Tuning a minibinder against a Nocardioides NYN domain

The target is an NYN domain-containing protein from Nocardioides: MKTSERIDMGRRLVLIDIENVVGGLVCSETSADAARRAIDRAIGTDCDDHVVVATCHKGYPYVAWCWPTARRLVRSGRDGADLELLGVLDEDVASRFEHVVLVSGDGIFTDAVTELGRRGVQVTVVSRRRPLSNRLRFAAARVVHLEEPRAAATSSAS

The starting binder is an 85-residue minibinder: NEYKGSPKKLKKLKKKLDKKIKEAEKIKDLEEAEEAFTAIFAMLFDFYFVEYQIEEKDARKLLKKILKAMKKTLKRAEKLEAAAQ

This is the structural model for those sequences.
């Protein structure tokens, strides 16, 4: 037994719907890189993380650069990326991971997140503050909001 | 990223990608075209991220070539799909 074993959270499963972060189609390297940086900053991405990113076919050539070792899932159409990530959550995640990070505010994940929580998995939801499903927010063990510096400068207008 | 390629390997890769692009550009069905171009991107990314057969500058140049072809092909497929309604 190695004495140099890291005392850490274990490997996290990180599921990323990058289009949810951007608020639409990822159509440039600049947009993809900005989203990547925001996500990495919010979750403290670690080299041991098991990262899965899902996107549509048109976004794939930009998104593929973001996490070089990530599992990349591609599905277009209504809820395409969400459906791929839901499929990953069905891969007996609770037996393999104690901590899941879901980068999406979409309520479609609520039932899966609730079930993982019931099975003892700590699910962290990472999302823009808006939109974020209330059902999903209440199902998560923890919520982390992506920061928007320019949004803070304009908040006085409300 | 540890480069393991050569000018000869790059030329072979470019030839292989060009063939796949020409085949994909003939596809008129939107979903089929999307799948074909995704496979071409996956091949490029495997050579860059997994096999280290090409340098980043060459990978990005090839990426731009594939993107141009895909954009044209998908646009045509979308028009054909809309016309068939």
């Amino acid at each position: 037994m190695k004495t140099s074993e890291r005392i850490d959270m274990g490997r996290r499963l990180v599921l990323i719907d990058i289009e949810n972060v951007v608020g639409g189609l990822v159509c440039s390297e600049t947009s993809a890189d900005a989203a990547r940086r925001a996500i990495d900053r919010a979750i403290g991405t670690d080299c041991d993380d098991h990262v899965v990113v899902a996107t549509c076919h048109k976004g794939y050539p930009y998104v593929a650069w973001c996490w070089p070792t990530a599992r990349r899932l591609v599905r277009s159409g209504r809820d395409g990326a969400d459906l791929e990530l839901l499929g990953v959550l069905d891969e007996d995640v609770a037996s393999r991971f104690e901590h899941v990070v879901l980068v999406s505010g979409d309520g479609i994940f609520t039932d899966a997140v609730t079930e993982l929580g019931r099975r003892g998995v700590q699910v962290t939801v990472v999302s823009r503050r808006r939109p974020l499903s209330n059902r999903l927010r209440f199902a998560a063990a923890r919520v982390v909001h992506l920061e928007e510096p320019r949004a803070a400068a304009t908040s006085s207008a409300s | 990223n540890e480069y393991k390629g050569s000018p000869k390997k790059l030329k072979k890769l470019k030839k292989k990608l060009d063939k796949k692009i020409k085949e994909a550009e003939k596809i008129k069905d939107l979903e089929e075209a999307e799948e074909a171009f995704t496979a071409i991107f996956a091949m490029l990314f495997d050579f860059y991220f997994v096999e280290y057969q090409i340098e980043e500058k060459d990978a990005r140049k090839l990426l731009k070539k594939i993107l141009k072809a895909m954009k044209k092909t998908l646009k045509r497929a979308e028009k054909l799909e809309a016309a068939a309604q």

The site is mostly helical, comprising the target's His57, Lys58, Tyr60, Pro61, Tyr62, Ala64, Trp65 and Glu29, with Pro68 in a loop and Arg72 and Val74 in strands. The binder meets it with its second and third helices. Every structure and outcome here is computed, and nothing has been measured. Each design is built on the best so far, the incumbent, and compared with it.

1. Do I21L and L63H together enhance predicted affinity over the starting binder? Yes, greatly. In the third helix, Leu63 only packs against the target's Pro61 and Trp65. Histidine keeps both contacts and adds hydrogen bonds to Trp65 and the Pro61 backbone, while the binder's Met70 also reaches Pro61. Position 21, in the first helix, has no steady target contact either way, so His63 is the likelier cause, though it is not tested alone. Both replacements carry forward.

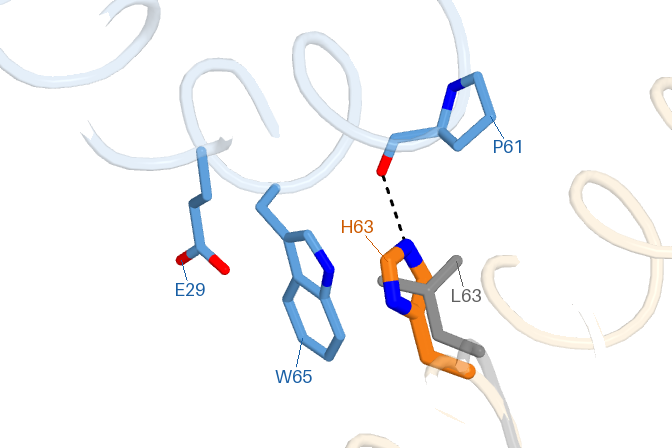
L63H beside the target's Glu29, Pro61 and Trp65, with the old side chain gray, the new one orange and target residues blue. These views use one predicted model apiece and draw its polar contacts as dashes; the text counts only contacts that most of the models share.

2. Which way does T38M shift predicted affinity? Sharply downward. In the second helix, threonine and methionine both lie against the target's His57, Tyr60 and Val74, and the binder's Leu74 loses contact with the target's Lys58. The contacts explain little, but the longer methionine may crowd a space suited to a compact residue.

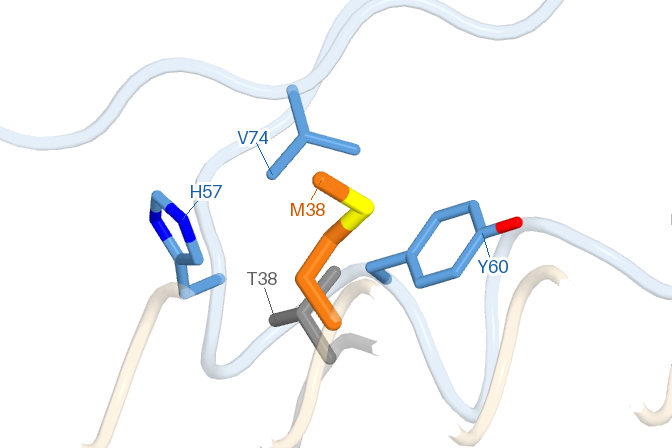
T38M with the target's His57, Tyr60 and Val74.

3. Does the design with D29E and E34L lose affinity? No, it is predicted to gain. Glu34, in the second helix, touches only the target's His57, whereas leucine also reaches Lys58, perhaps against the greasy stem of that side chain. The binder's Leu74 lets go of Lys58 here too, and its loop position 29 has no steady target contact before or after. This becomes the incumbent.

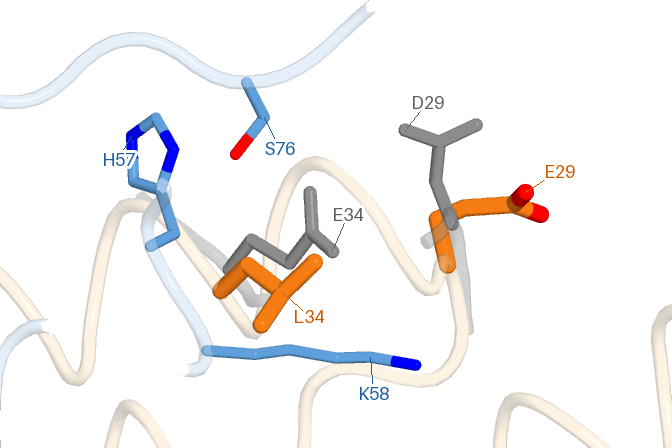
E34L and D29E, with the target's His57, Lys58 and Ser76.

4. Is the design with F41V and E78K expected to bind more tightly? No, far more weakly. Valine still touches the target's Tyr60 and Pro61, but offers less surface than the phenylalanine ring. In the third helix, Lys78 gives up glutamate's salt bridge to the target's Lys58 and brings a like charge instead. Several neighboring contacts also shift, and either replacement could be responsible.

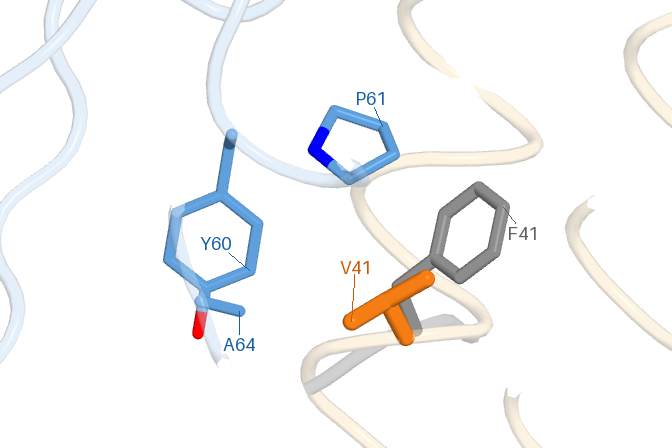
F41V with the target's Tyr60, Pro61 and Ala64.

5. Where do F41Y and K71Y take predicted affinity? A long way down. Tyr41 keeps the contacts with the target's Tyr60 and Pro61, but its hydroxyl gains no hydrogen bond to the target. In the third helix, Lys71 grazes the target's Tyr62, and tyrosine merely grazes Lys58 as well. The binder's Leu34 and Ala42 lose their contacts with Lys58 and Tyr60 respectively, so added bulk at either position may disturb the fit.

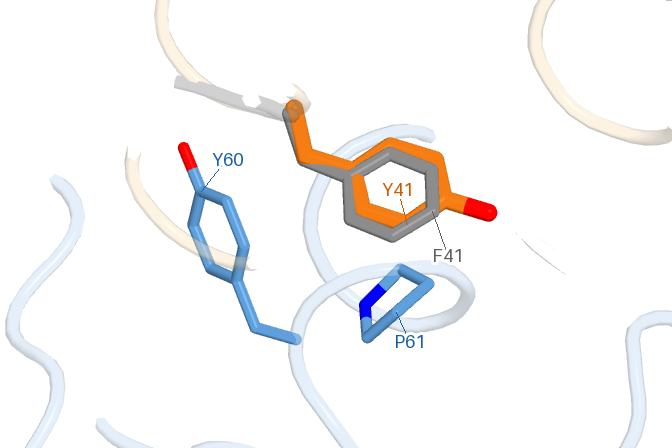
F41Y with the target's Tyr60 and Pro61.

6. Do E35L and L67F cost the binder affinity? Yes, the predicted loss is large. Leu35, in the second helix, rests against the target's His57, which the incumbent's glutamate only brushes. Phe67, in the third, meets the same Pro61 and Tyr62 as leucine. The contacts do not explain the drop, although an oversized ring or the missing charge could.

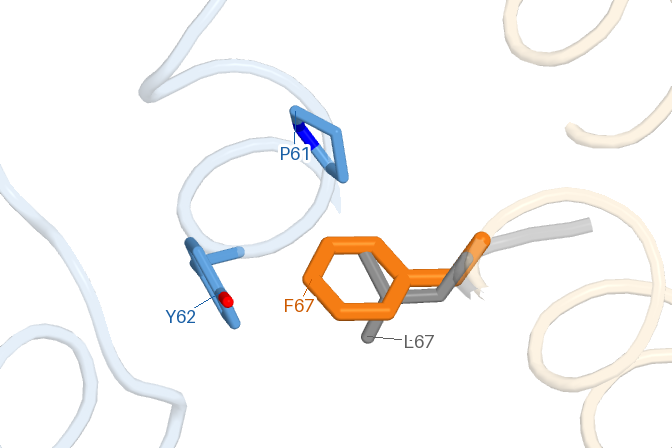
L67F with the target's Pro61 and Tyr62.

7. Does R60K enhance modelled affinity? No, it diminishes it. From the third helix, the binder's Arg60 lies against the target's Trp65 and forms a salt bridge with the target's Glu29. Lysine keeps the Trp65 contact but loses the bridge, even as the binder's Phe45 picks up Pro61. Positive charge alone seems insufficient, and arginine's reach and broad guanidinium group probably matter.

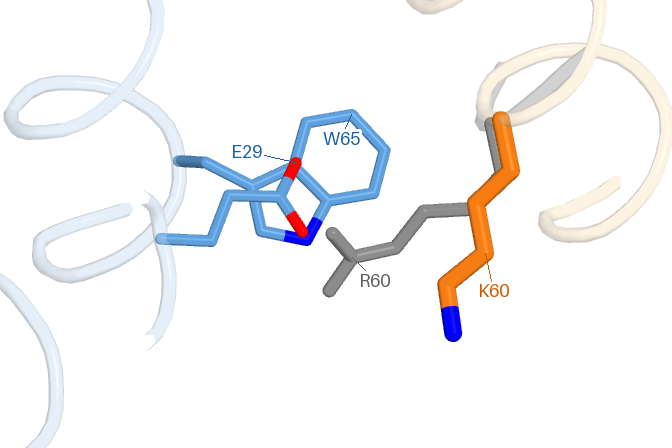
R60K with the target's Glu29 and Trp65.

8. In which direction does E78F move predicted affinity? Steeply downward. The salt bridge from Glu78 to the target's Lys58 disappears, phenylalanine finds no steady contact in return, and the binder's Leu34 also slips off Lys58. This single replacement suggests that the acid matters, which fits design 4.

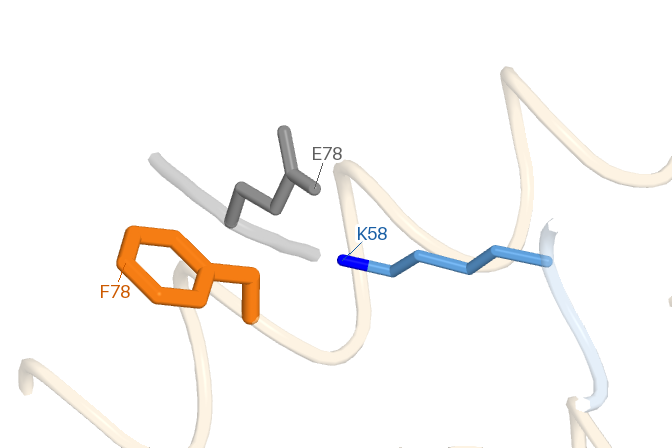
E78F with the target's Lys58.

9. Is affinity lost with E35N and R60M? Yes, heavily, according to the prediction. Asn35 makes a hydrogen bond to the target's His57, where glutamate only skims it. Met60 stays against Trp65 but, being uncharged, cannot form the salt bridge to the target's Glu29. The new hydrogen bond apparently fails to make up for what is surrendered.

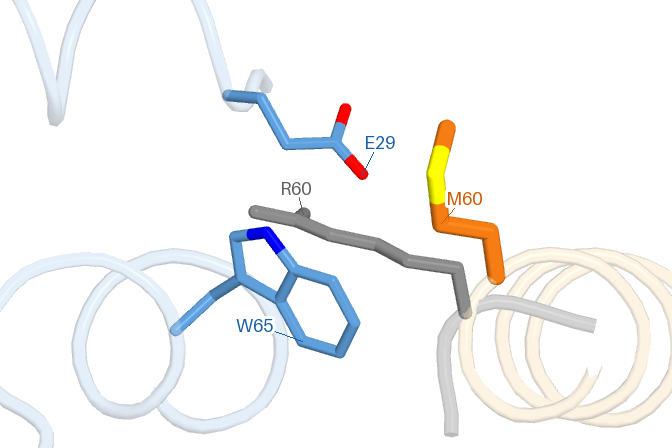
R60M from design 9, with the target's Glu29 and Trp65.

10. Does pairing E35R with R60M improve predicted affinity? No, it falls a long way. Arg35, like glutamate, hardly reaches the target's His57. Met60 again keeps Trp65 without the salt bridge, and the binder's His63 loses its hydrogen bond to Trp65. R60M is the common thread with design 9, but both also remove Glu35, so the cause remains shared or uncertain.

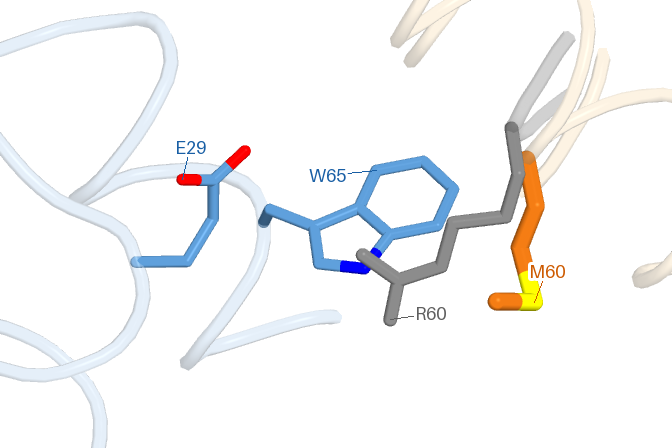
R60M from design 10, with the target's Glu29 and Trp65.

11. Which way is Y48L expected to shift affinity? Upward. At this second-helix position, tyrosine and leucine both sit against the target's Trp65, so the contacts offer no explanation. Leucine may fit the indole ring more comfortably, or its greater helix propensity may steady the binder. The design takes over as the incumbent.

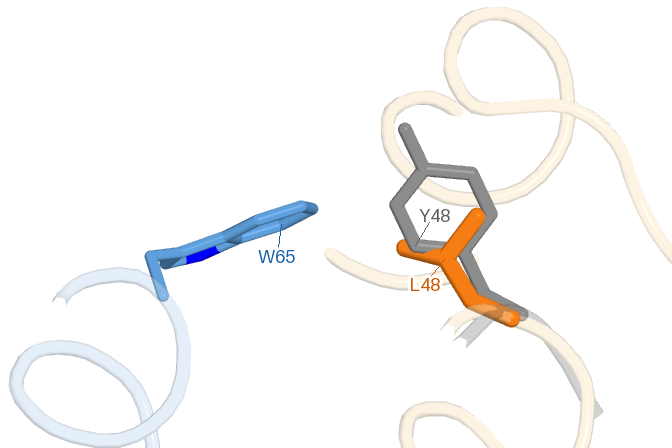
Y48L with the target's Trp65.

12. Do F45I and R60Y lower predicted affinity? Yes, by a wide margin. Phe45, in the second helix, spans the target's Tyr60, Ala64 and Trp65, while isoleucine trades Tyr60 for Pro68. The binder's new Tyr60 keeps the Trp65 contact but offers only a hydrogen bond to the target's Glu29 in place of a salt bridge. Although the binder's Ala59 now touches Trp65, Phe49 loses contact with it and His63 loses that hydrogen bond, suggesting a poorer fit around the tryptophan.

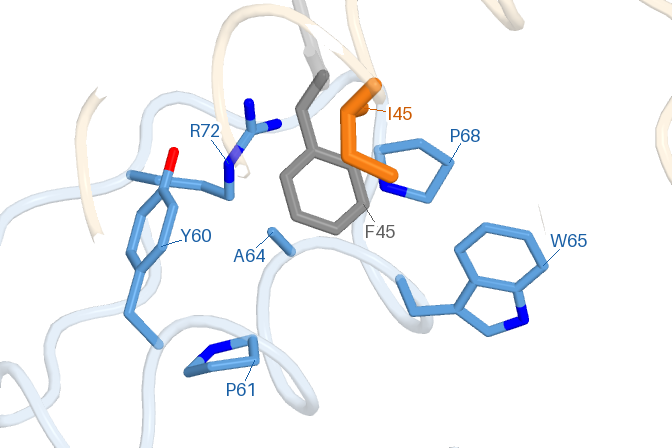
F45I with the target's Tyr60, Pro61, Ala64, Trp65, Pro68 and Arg72.

13. Are R60M and H63M predicted to strengthen binding? No, they weaken it greatly. Both methionines touch the target's Trp65, but the salt bridge to its Glu29 is gone, along with both histidine hydrogen bonds and position 63's contact with Pro61. The binder's Ala42 and Phe49 also come away from the target's Tyr60 and Trp65 respectively. Greasy contact seems a poor substitute for these polar links.

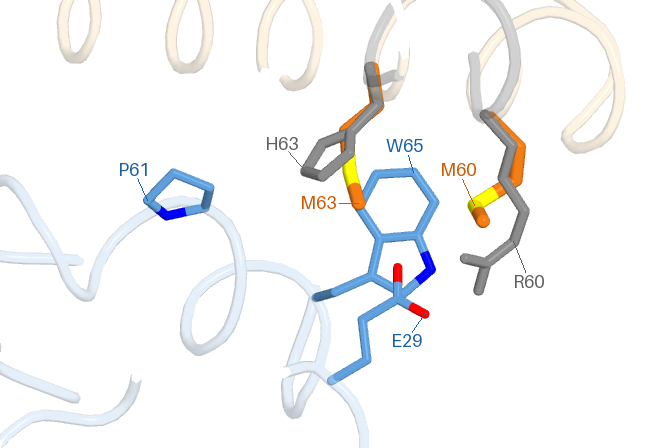
H63M and R60M, with the target's Glu29, Pro61 and Trp65.

14. How do L34E and H63M shift computed affinity? Downward. Back as glutamate, position 34 keeps the target's His57 but loses Lys58. Met63 nestles against Pro61, Tyr62 and Trp65 without either hydrogen bond, and other binder residues gain some contacts while Thr38 loses the target's Val74. The drop is smaller than in design 13, consistent with the value of keeping Arg60, though the two designs also differ at position 34.

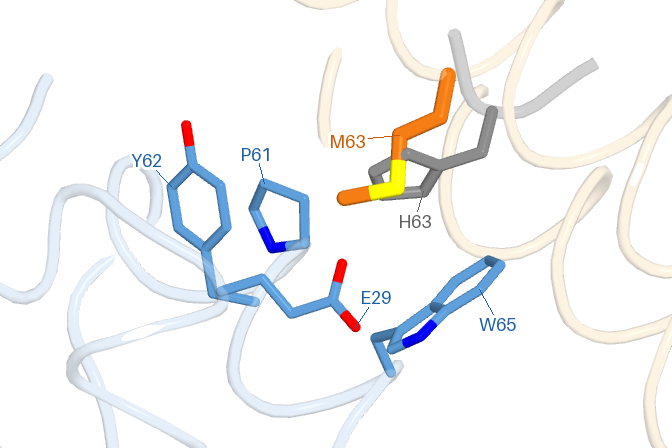
H63M with the target's Glu29, Pro61, Tyr62 and Trp65.

15. Does the design with F45H and M70E lose affinity? Yes, a great deal is predicted to go. His45 hydrogen-bonds to the target's Arg72 and the backbones of Ala64 and Pro68, but abandons phenylalanine's contacts with Tyr60 and Trp65. In the third helix, Glu70 scarcely touches the Pro61 that methionine covers. Both replacements trade away nonpolar packing, which the new hydrogen bonds seemingly cannot repay.

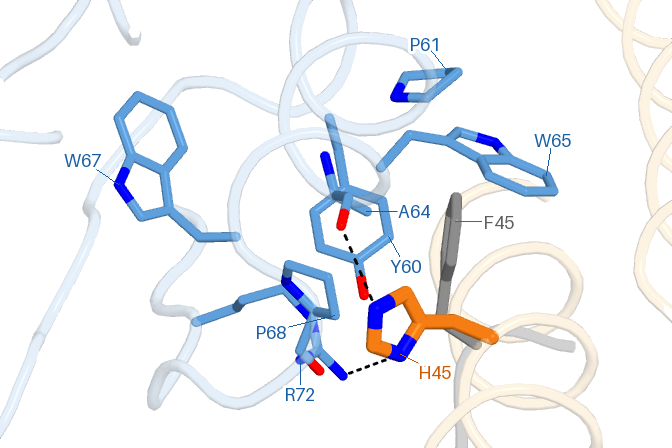
F45H with the target's Tyr60, Pro61, Ala64, Trp65, Trp67, Pro68 and Arg72.

16. Does E29D in the binder enhance predicted affinity? No, it is comparable, and the incumbent stays. Neither acid makes steady contact with the target from this loop. Since this undoes half of design 3 with little effect, E34L probably supplies that earlier gain.

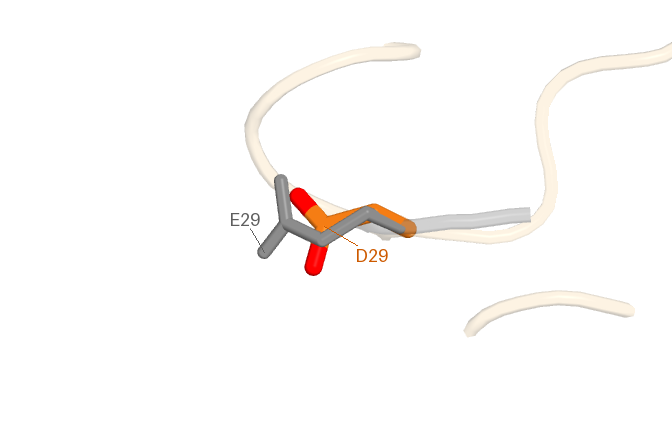
E29D, with no target residue close enough to be drawn.

The best overall is design 11, carrying I21L, D29E, E34L, Y48L and L63H. It has a confidently modelled interface and is predicted to bind far better than the start: NEYKGSPKKLKKLKKKLDKKLKEAEKIKELEEALEAFTAIFAMLFDFLFVEYQIEEKDARKLHKKILKAMKKTLKRAEKLEAAAQ

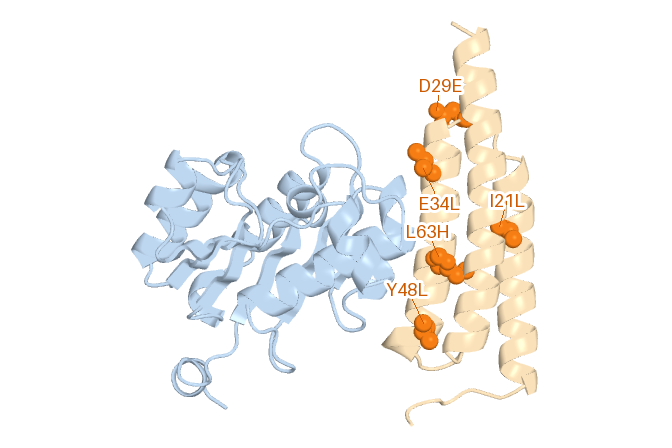
The final complex, with the target pale blue, the binder pale orange and the side chains that differ from the start as orange spheres.

For this target, the predictions favor a nonpolar core held by well-placed polar links. The binder's His63 hydrogen-bonds to the target's Trp65 and Pro61 backbone, while Arg60 and Glu78 form salt bridges with the target's Glu29 and Lys58. In the final model, the binder's Asp46 also pairs with Arg72, though no replacement tests it.

For packing, they favor leucine at binder position 34 against His57 and Lys58, compact threonine at 38, and leucine at 48 beside Trp65. The binder's Phe41, Phe45, Leu67 and Met70 cover the patch from the target's Tyr60 to Trp65 and look worth keeping, as does Glu35, although each is only replaced alongside another residue.

The predictions argue against giving up either tested salt bridge, even by swapping arginine for lysine, and against methionine at 38 or 63, the latter seen only in paired replacements. They also discourage buying extra hydrogen bonds at the expense of packing on the target's aromatic rings.